The target is a nucleotidyltransferase domain-containing protein from Chloroflexota.

Target sequence: MSAAQKQGVSADTLNKIVEKLVALASPSKIILFGSNARGEATPRSDLDILVIERELTTQHAEALRLGRALRHFMLPIDLVVVSETQFNRYRQVPGTVYYNSQKEGRVLYAQ

Starting antibody Fv, with heavy and light chains each numbered sequentially: VH: QVQLQESGPGLVKPSQTLSLTCTVSAYSITGEGLWNWIRQHPGKGLEWIGYINAGGNTFYNPSLKSRVTISRDTSKNQFSLKLSSVTAADTAVYYCARLGLSSPANSWGQGTTLTVSS VL: DIQMTQSPSSLSASVGDRVTITCRASQNVLNYLAWYQQKPGKVPKPLIYSASKLHSGVPSRFSGSGSGTDFTLTISSLQPEDVATYFCHQSFSRPFTFGAGTKLELK

Here is the predicted structure of the unmutated complex.
Amino acid sequence: MSAAQKQGVSADTLNKIVEKLVALASPSKIILFGSNARGEATPRSDLDILVIERELTTQHAEALRLGRALRHFMLPIDLVVVSETQFNRYRQVPGTVYYNSQKEGRVLYAQ
Amino acid sequence: QVQLQESGPGLVKPSQTLSLTCTVSAYSITGEGLWNWIRQHPGKGLEWIGYINAGGNTFYNPSLKSRVTISRDTSKNQFSLKLSSVTAADTAVYYCARLGLSSPANSWGQGTTLTVSS
Amino acid sequence: DIQMTQSPSSLSASVGDRVTITCRASQNVLNYLAWYQQKPGKVPKPLIYSASKLHSGVPSRFSGSGSGTDFTLTISSLQPEDVATYFCHQSFSRPFTFGAGTKLELK
């Protein structure tokens, strides 16, 4: 049983979220991070998802657009959307979500 | 019940551009799923050509070396394939398909045979 | 690109036999693995999605298992109408790729 299934979010639900994101955007990678990736999630935990896109014009607008599309799942999804350039720039900086997702994240989708 | 139907020529001469259209009924191409083109060479397996997603983003198999364009006309609920500079190696049955990544969304057209011949 | 290697390339079996077909991915594809059945002159028919989930209308004698790199399609008791070629397909990473197929024949 996956950590997500055991802690309140099924693998099937994660797959549906990934499929929605791939249908609406151009992700090169989607990473589950935070407590769900570590197997430490509680029912109150956010579902932390990093979406890496090859090209990204406006991070905030894209995060809002994709977040709205995921609203129907009725889950506390914390969606972070970044370009590959931004991810690569900070993935080695301790304390960032990029560093933590690279070190402890679970890849849900890769191009 | 989503239905897909390929249309286009059955015979194309070398160096010409192949143009195929997939007409989709009973479901919108802006809905859930990936809208794919897939081909099958005579006596061989299946090769993914590319897809257009609900957002209109396109992705292509690198093996086709930028000879491919996939586009859509949402007002006609159609998506199309253009393959330029065809050779005999492009002879195949061409399918359009609605596919999910890990969901049960899965519908195929009946396929259309393309022969590249002088 | 992720290569999908199917084994065996062909096999013969009798009605009632348990048939096992394997698919190995060159890289981890998680559970983004599908199985298709194709009969001569026909379009591929989906059997399994998400490695182990049965498509609607597919007989329960079909099952899929595995995750990551090693996957198996099983027919628990072969029927005459199961004579076909079977393909695996990964949708984890673009380009999406298919196995070369396993041709199943009746003894």

All structures and binding effects described here are computed, not measured.

## Round 1: Three serines

The first variant is heavy Ser102Ala + light Ser50Glu + light Ser91Glu. Heavy Ser102 rests against target Asn15, while light Ser50 and Ser91 graze target Asn15 and Tyr109, respectively. Predicted affinity is lower, so the starting design remains the template, the best design so far. The variant cannot be placed reliably, but two new carboxylates may be costly to accommodate, particularly near target Asp12.

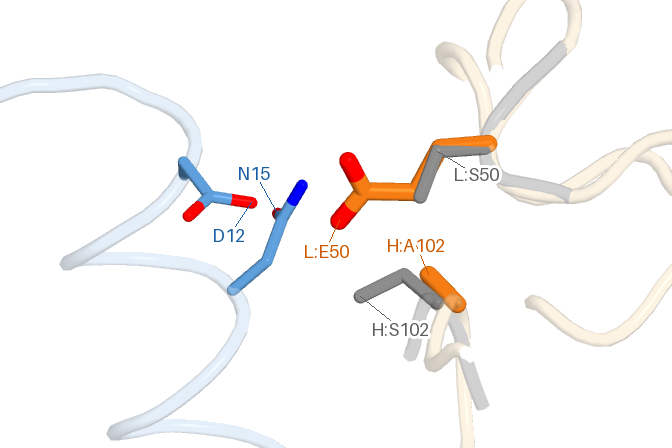
Heavy Ser102Ala and light Ser50Glu overlaid on the template pose near target Asp12 and Asn15, with old side chains gray, new ones orange and target residues blue. Each close-up shows one of several predicted models, with close polar atoms joined by dashes; the discussion ignores those that don't recur across predictions.

## Round 2: Heavy 101 and light 92

Heavy Leu101Asp + light Phe92Ile replaces a leucine lying against target Glu19, Val22 and Tyr109, and a ring contacting target Tyr109 and Ala110. The result is a poorer predicted binder, with an uncertain pose. Aspartate would plausibly sacrifice nonpolar contact while bringing a like charge toward Glu19.

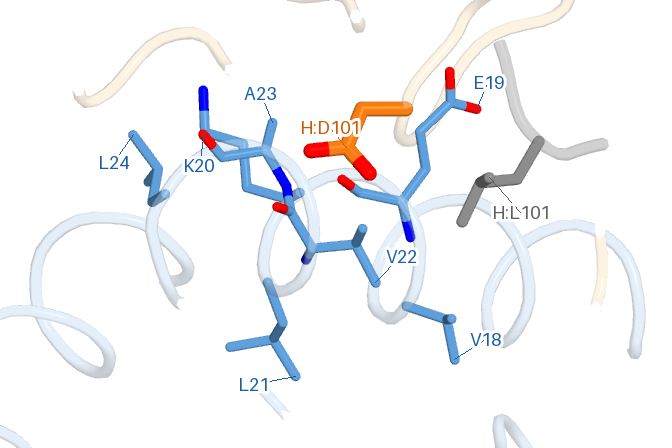
Heavy Leu101Asp on the template pose, beside target Val18 to Leu24.

## Round 3: A stretch of CDR-H3

In heavy Leu101Val + Ser102Asn + Ser103Thr, the same leucine changes along with the serines that touch target Asn15 and hydrogen-bond to target Glu19. Computed binding is essentially unchanged, and the template is retained. Heavy Val101 keeps the leucine's packing partners but loses its backbone hydrogen bond to Glu19. Heavy Asn102 adds a bond to Asn15, and Thr103 preserves one to Glu19, so gains and losses may cancel.

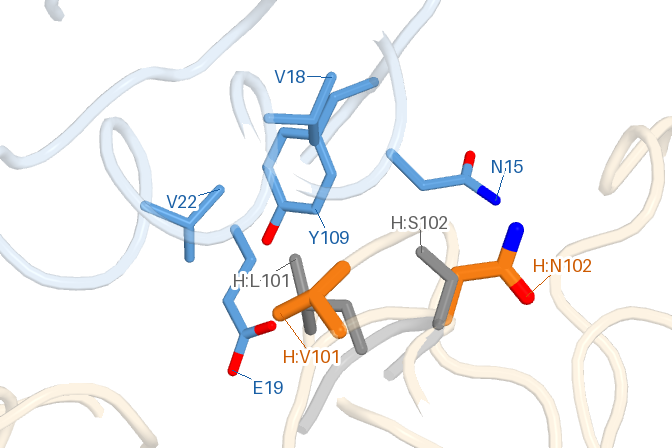
Heavy Leu101Val and Ser102Asn with target Asn15, Glu19, Val22 and Tyr109.

## Round 4: Heavy 33 and 101

Heavy Gly33Pro + Leu101Phe alters a glycine that skims target Ala23 and the leucine beside target Val22 and Tyr109. This variant is predicted to bind more weakly. No dependable complex emerges; the ring may be too large for a space that accepts leucine or valine, or proline may distort CDR-H1.

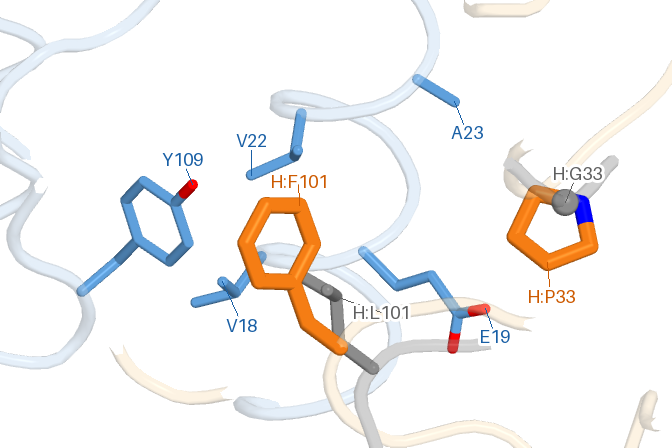
Heavy Leu101Phe and Gly33Pro on the template pose, near target Val22, Ala23 and Tyr109.

## Round 5: Heavy 102, light 31 and 96

Next comes heavy Ser102Gln + light Asn31Ser + light Phe96Trp. The serine contacts target Asn15, the asparagine only brushes it, and the phenylalanine has no consistent target partner. Computed binding goes up sharply, and the variant becomes the template.

Heavy Gln102 lies against Asn15 and hydrogen-bonds to it, and also makes a backbone hydrogen bond with target Glu19. Neither new light residue engages the target steadily. Elsewhere, light Tyr32 gains contact with target Tyr109, while light Ser93 and Arg94 lose bonds to the target backbone at Ala110 and Pro27. Glutamine's longer reach and its amide, both donor and acceptor, offer a likely explanation, although its effect is not isolated.

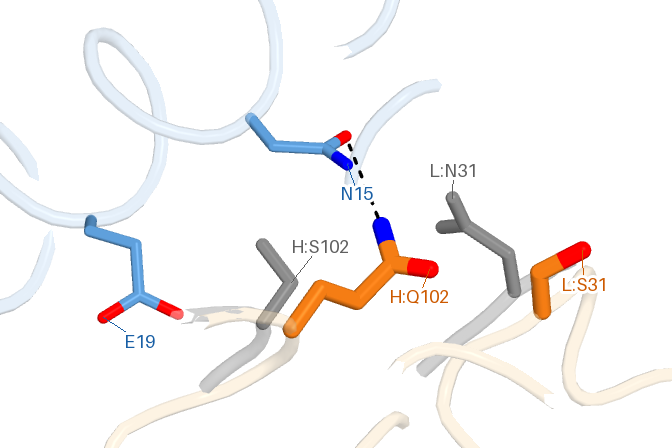
Heavy Ser102Gln and light Asn31Ser with target Asn15 and Glu19.

## Round 6: Heavy 53 and light 91

Heavy Asn53Met + light Ser91Val replaces an amide that hydrogen-bonds to the target backbone at Val22, Ala23 and Ala25, and a serine now without steady contact. Predicted affinity is far lower, and the binding geometry is unresolved. Asparagine appears to cap the end of the target helix, which the nonpolar methionine side chain cannot do.

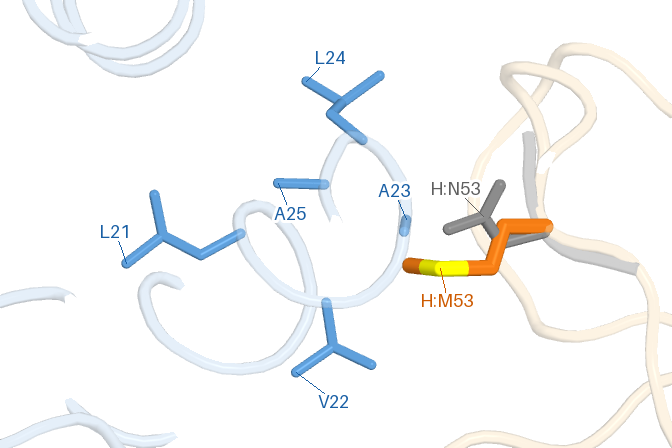
Heavy Asn53Met on the template pose, beside target Leu21 to Ala25.

## Round 7: Heavy 34, light 32 and 94

This round combines heavy Leu34Val + light Tyr32Lys + light Arg94Pro. The leucine touches target Val22. The tyrosine bonds to the backbone of target Leu108 and leans on Tyr109, while the arginine bonds to target Tyr109 and lies along Gln111. The variant is expected to be a much weaker binder. Its contacts cannot be assigned, but the light chain probably loses much of its hold on the target's final strand.

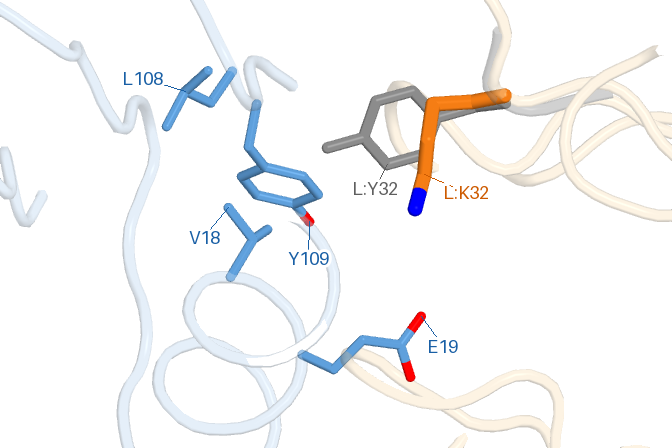
Light Tyr32Lys on the template pose, near target Leu108 and Tyr109.

## Round 8: Heavy 34 and 53

Heavy Leu34Phe + Asn53Arg enlarges both the leucine against target Val22 and the asparagine at the helix end. Computed binding goes down steeply, leaving no trustworthy pose. Although arginine donates hydrogen bonds, it is probably too long to reproduce asparagine's close fit.

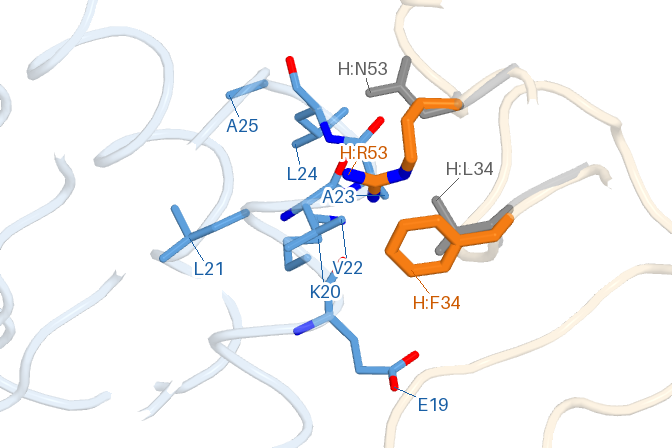
Heavy Asn53Arg and Leu34Phe on the template pose, along target Glu19 to Ala25.

## Round 9: Heavy 58 and light 52

Heavy Thr58Ile + light Ser52Arg changes two residues that lack persistent target contacts. The variant is a better predicted binder and is adopted as the template. Neither new side chain engages the target steadily, though heavy Ser103 gains a backbone hydrogen bond with target Glu19. The effect may be indirect, as the contacts offer no clear explanation.

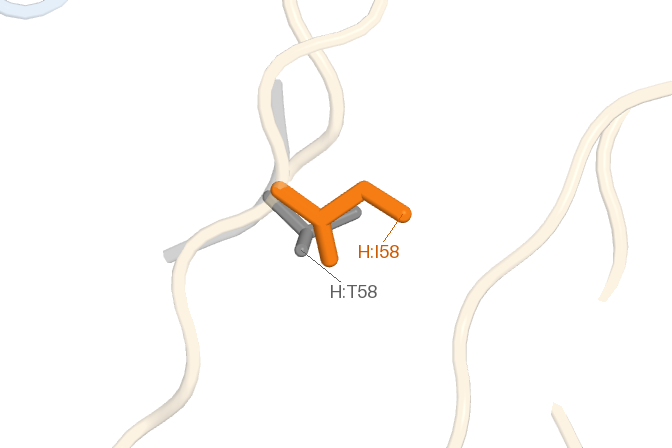
Heavy Thr58Ile, with no target residue near enough to draw.

## Round 10: Two tyrosines

Heavy Tyr51Arg + light Tyr32Leu removes two rings, the first grazing target Val22 and Tyr109, the second bonded to the target Leu108 backbone and resting on Tyr109. The design is predicted to bind far more weakly and has no well-defined pose. Leucine cannot supply the hydroxyl's hydrogen bond, and arginine may bring charge into largely nonpolar surroundings.

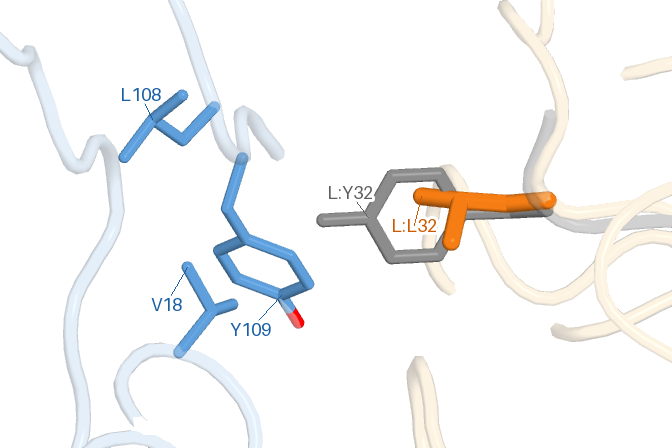
Light Tyr32Leu on the template pose, near target Val18, Leu108 and Tyr109.

## Round 11: Light 32 and 91

Light Tyr32Phe + Ser91Phe removes the hydroxyl directed at target Leu108 and enlarges a serine that just reaches target Tyr109. This is a much poorer predicted binder. Without a reliable structure, either the missing hydrogen bond or crowding by light Phe91 could be responsible.

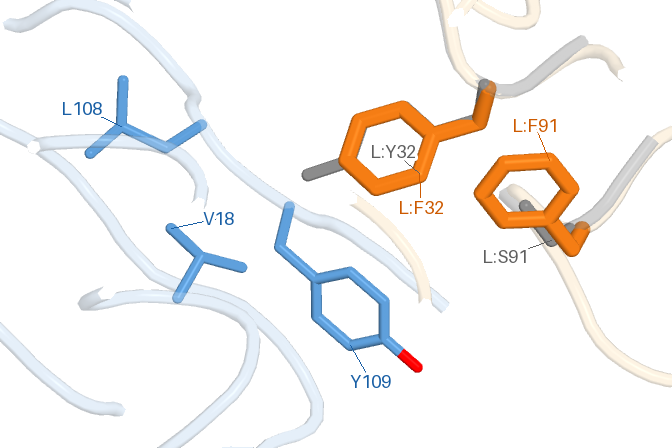
Light Tyr32Phe and Ser91Phe on the template pose, near target Val18, Leu108 and Tyr109.

## Round 12: Heavy 54 and light 94

In heavy Ala54Phe + light Arg94His, the outgoing alanine sits against target Ala23, bonded backbone to backbone, and the arginine engages target Tyr109 and Gln111. Predicted affinity is much lower, and the new contacts are uncertain. Phenylalanine may obstruct the close backbone approach, while histidine lacks arginine's reach.

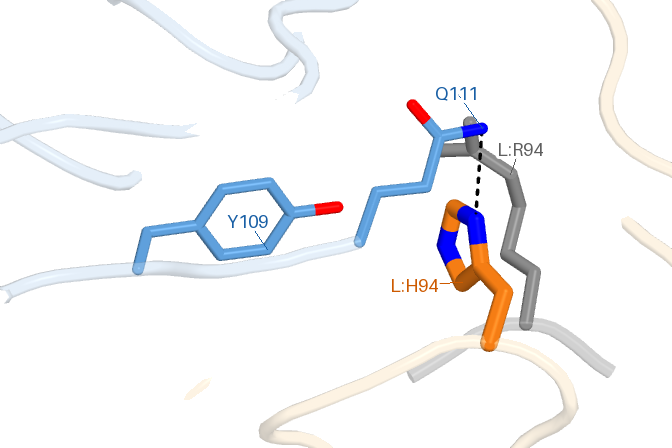
Light Arg94His with target Tyr109 and Gln111.

## Round 13: Heavy 34 and 59

Heavy Leu34Phe + Phe59Lys exchanges residues that rest on target Val22 and Ser26, respectively. Computed binding drops substantially. Heavy Phe34 contacts both Val22 and Ala23 of the target, but heavy Lys59 scarcely meets Ser26. Losing the flat ring at heavy 59 may be the cost, or the added bulk at heavy 34 may fit poorly despite its contacts.

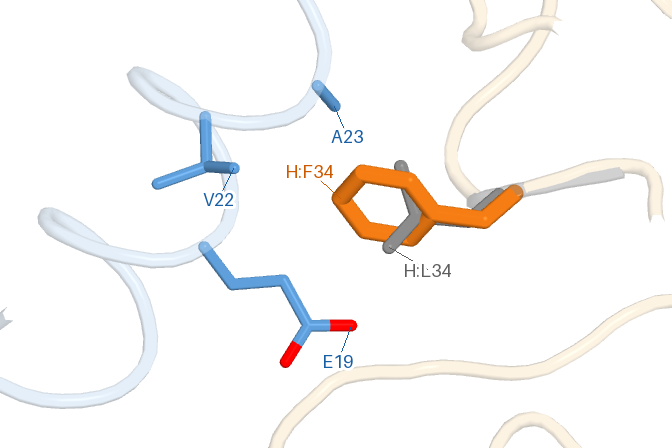
Heavy Leu34Phe with target Glu19, Val22 and Ala23.

## Round 14: Heavy 32 and 33

Heavy Glu32Asp + Gly33Ser shortens an acid that lies against target Lys20 in a salt bridge, and gives a side chain to the glycine skimming target Ala23. The variant is predicted to bind more tightly and becomes the template. Heavy Asp32 keeps the salt bridge, and Ser33 remains marginal. Heavy Leu34 now also reaches Ala23, while heavy Ser103 loses its backbone bond with target Glu19. A subtle repositioning of CDR-H1 against the helix may account for the gain.

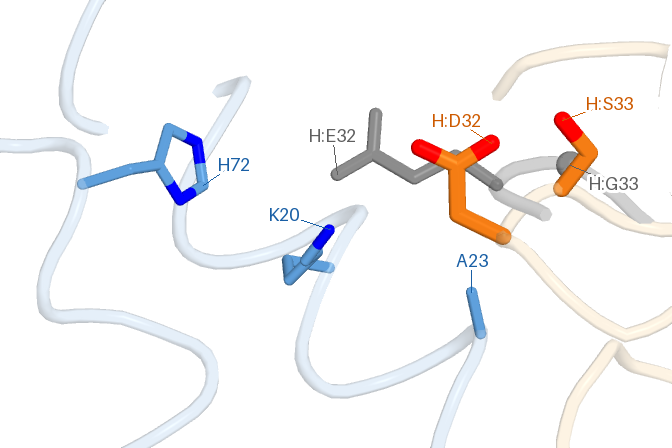
Heavy Glu32Asp and Gly33Ser with target Lys20, Ala23 and His72.

## Round 15: Heavy 51, light 30 and 50

Heavy Tyr51Phe + light Leu30Ile + light Ser50Asp modifies glancing contacts with target Val22 and Tyr109, Val107 and Leu108, and Asn15, respectively. A far weaker binder is expected. Heavy Phe51 has no steady contact, and light Ile30 behaves like the leucine. Light Asp50 hydrogen-bonds to Asn15 but sits near target Asp12, suggesting that repulsion outweighs the new bond.

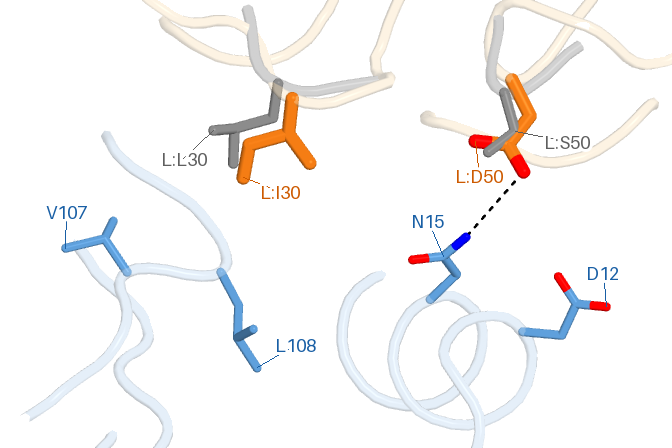
Light Ser50Asp and Leu30Ile with target Asp12, Asn15, Val107 and Leu108.

## Round 16: Three CDR-H2 positions

Heavy Asn53Arg + Gly55Ser + Asn57Tyr changes the helix-capping asparagine, a glycine bonded to the target Ala23 backbone, and an asparagine bonded to target Ser26. Predicted affinity is far lower, with no credible placement of the antibody. Larger side chains probably keep this loop from approaching closely enough to form its hydrogen bonds.

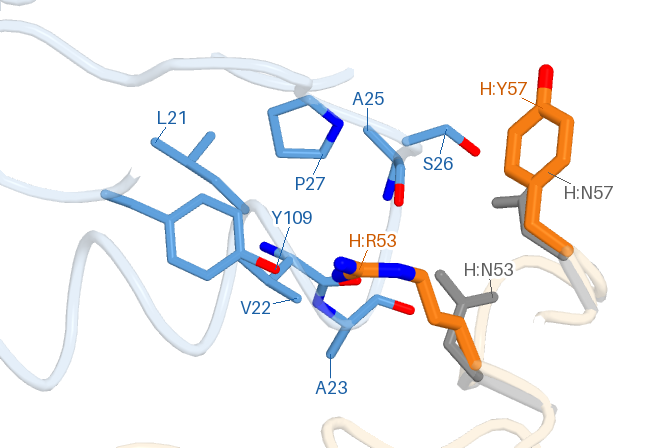
Heavy Asn53Arg and Asn57Tyr on the template pose, near target Val22, Ala23, Ala25 and Ser26.

## Round 17: Heavy 103 and light 94

Heavy Ser103Phe + light Arg94Lys replaces a serine hydrogen-bonded to target Glu19 and an arginine bonded to target Tyr109 and Gln111. Computed binding goes down markedly. Heavy Phe103 lies against target Lys16 and Glu19 without the hydrogen bond, and light Lys94 retains Tyr109 but loses Gln111. Added packing and a conserved charge apparently do not replace these specific polar contacts.

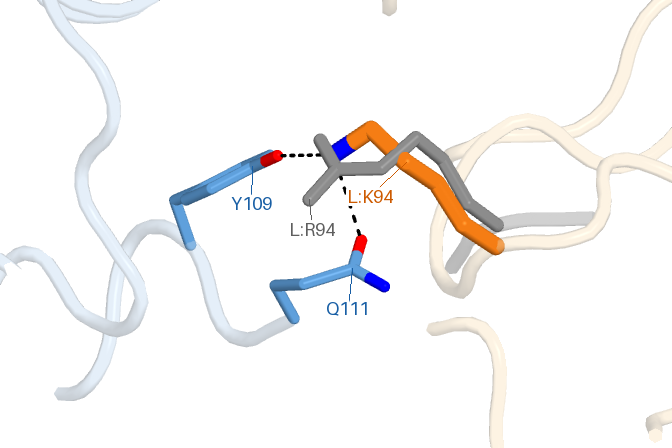
Light Arg94Lys with target Tyr109 and Gln111.

## Round 18: Heavy 32 and 102, light 29

Heavy Asp32Glu + heavy Gln102Ser + light Val29Ile returns the partners of target Lys20 and Asn15 to their starting identities and alters a valine without steady target contact. The variant is a poorer predicted binder. Heavy Glu32 maintains the salt bridge, but heavy Ser102 lacks glutamine's bonds to target Asn15 and Glu19. Light Tyr32 loses its packing against target Tyr109, while light Leu30 settles against target Leu108. This supports a contribution from glutamine without proving it.

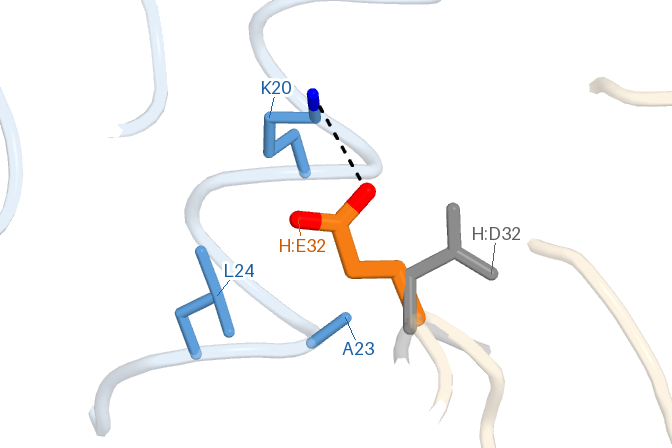
Heavy Asp32Glu with target Lys20, Ala23 and Leu24.

## The resulting design and the target's preferences

The best design is the round 14 template, which carries the substitutions of rounds 5, 9 and 14. It has a confidently modelled interface and is predicted to bind far more tightly than the starting antibody.

Final sequence: VH: QVQLQESGPGLVKPSQTLSLTCTVSAYSITGDSLWNWIRQHPGKGLEWIGYINAGGNIFYNPSLKSRVTISRDTSKNQFSLKLSSVTAADTAVYYCARLGLQSPANSWGQGTTLTVSS VL: DIQMTQSPSSLSASVGDRVTITCRASQNVLSYLAWYQQKPGKVPKPLIYSARKLHSGVPSRFSGSGSGTDFTLTISSLQPEDVATYFCHQSFSRPWTFGAGTKLELK

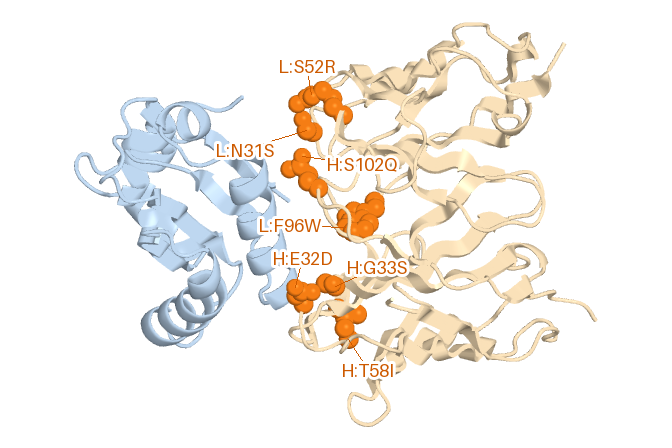
The final complex, with the target pale blue, the binder pale orange and side chains that differ from the start as orange spheres.

Because every round combines substitutions, preferences at single positions remain inferences. Along the target helix, the predictions favor medium-sized aliphatic residues at heavy 34 and 101 around target Val22. Polar partners surround them: an acid at heavy 32 for target Lys20, glutamine at heavy 102 for Asn15, a small hydroxyl side chain at heavy 103 for Glu19, and the unvaried light Lys53 for Asp12. At the helix end, they favor heavy Asn53 followed by small residues at 54 and 55, with heavy Asn57 and Phe59 meeting target Ser26. Target Leu108 to Gln111 is best served by light Tyr32, Phe92 and Arg94.

The predictions disfavor acids near target Asp12 or Glu19, added bulk where CDR-H2 meets the target backbone, and even conservative substitutions that give up the hydrogen bonds of light Tyr32 or Arg94.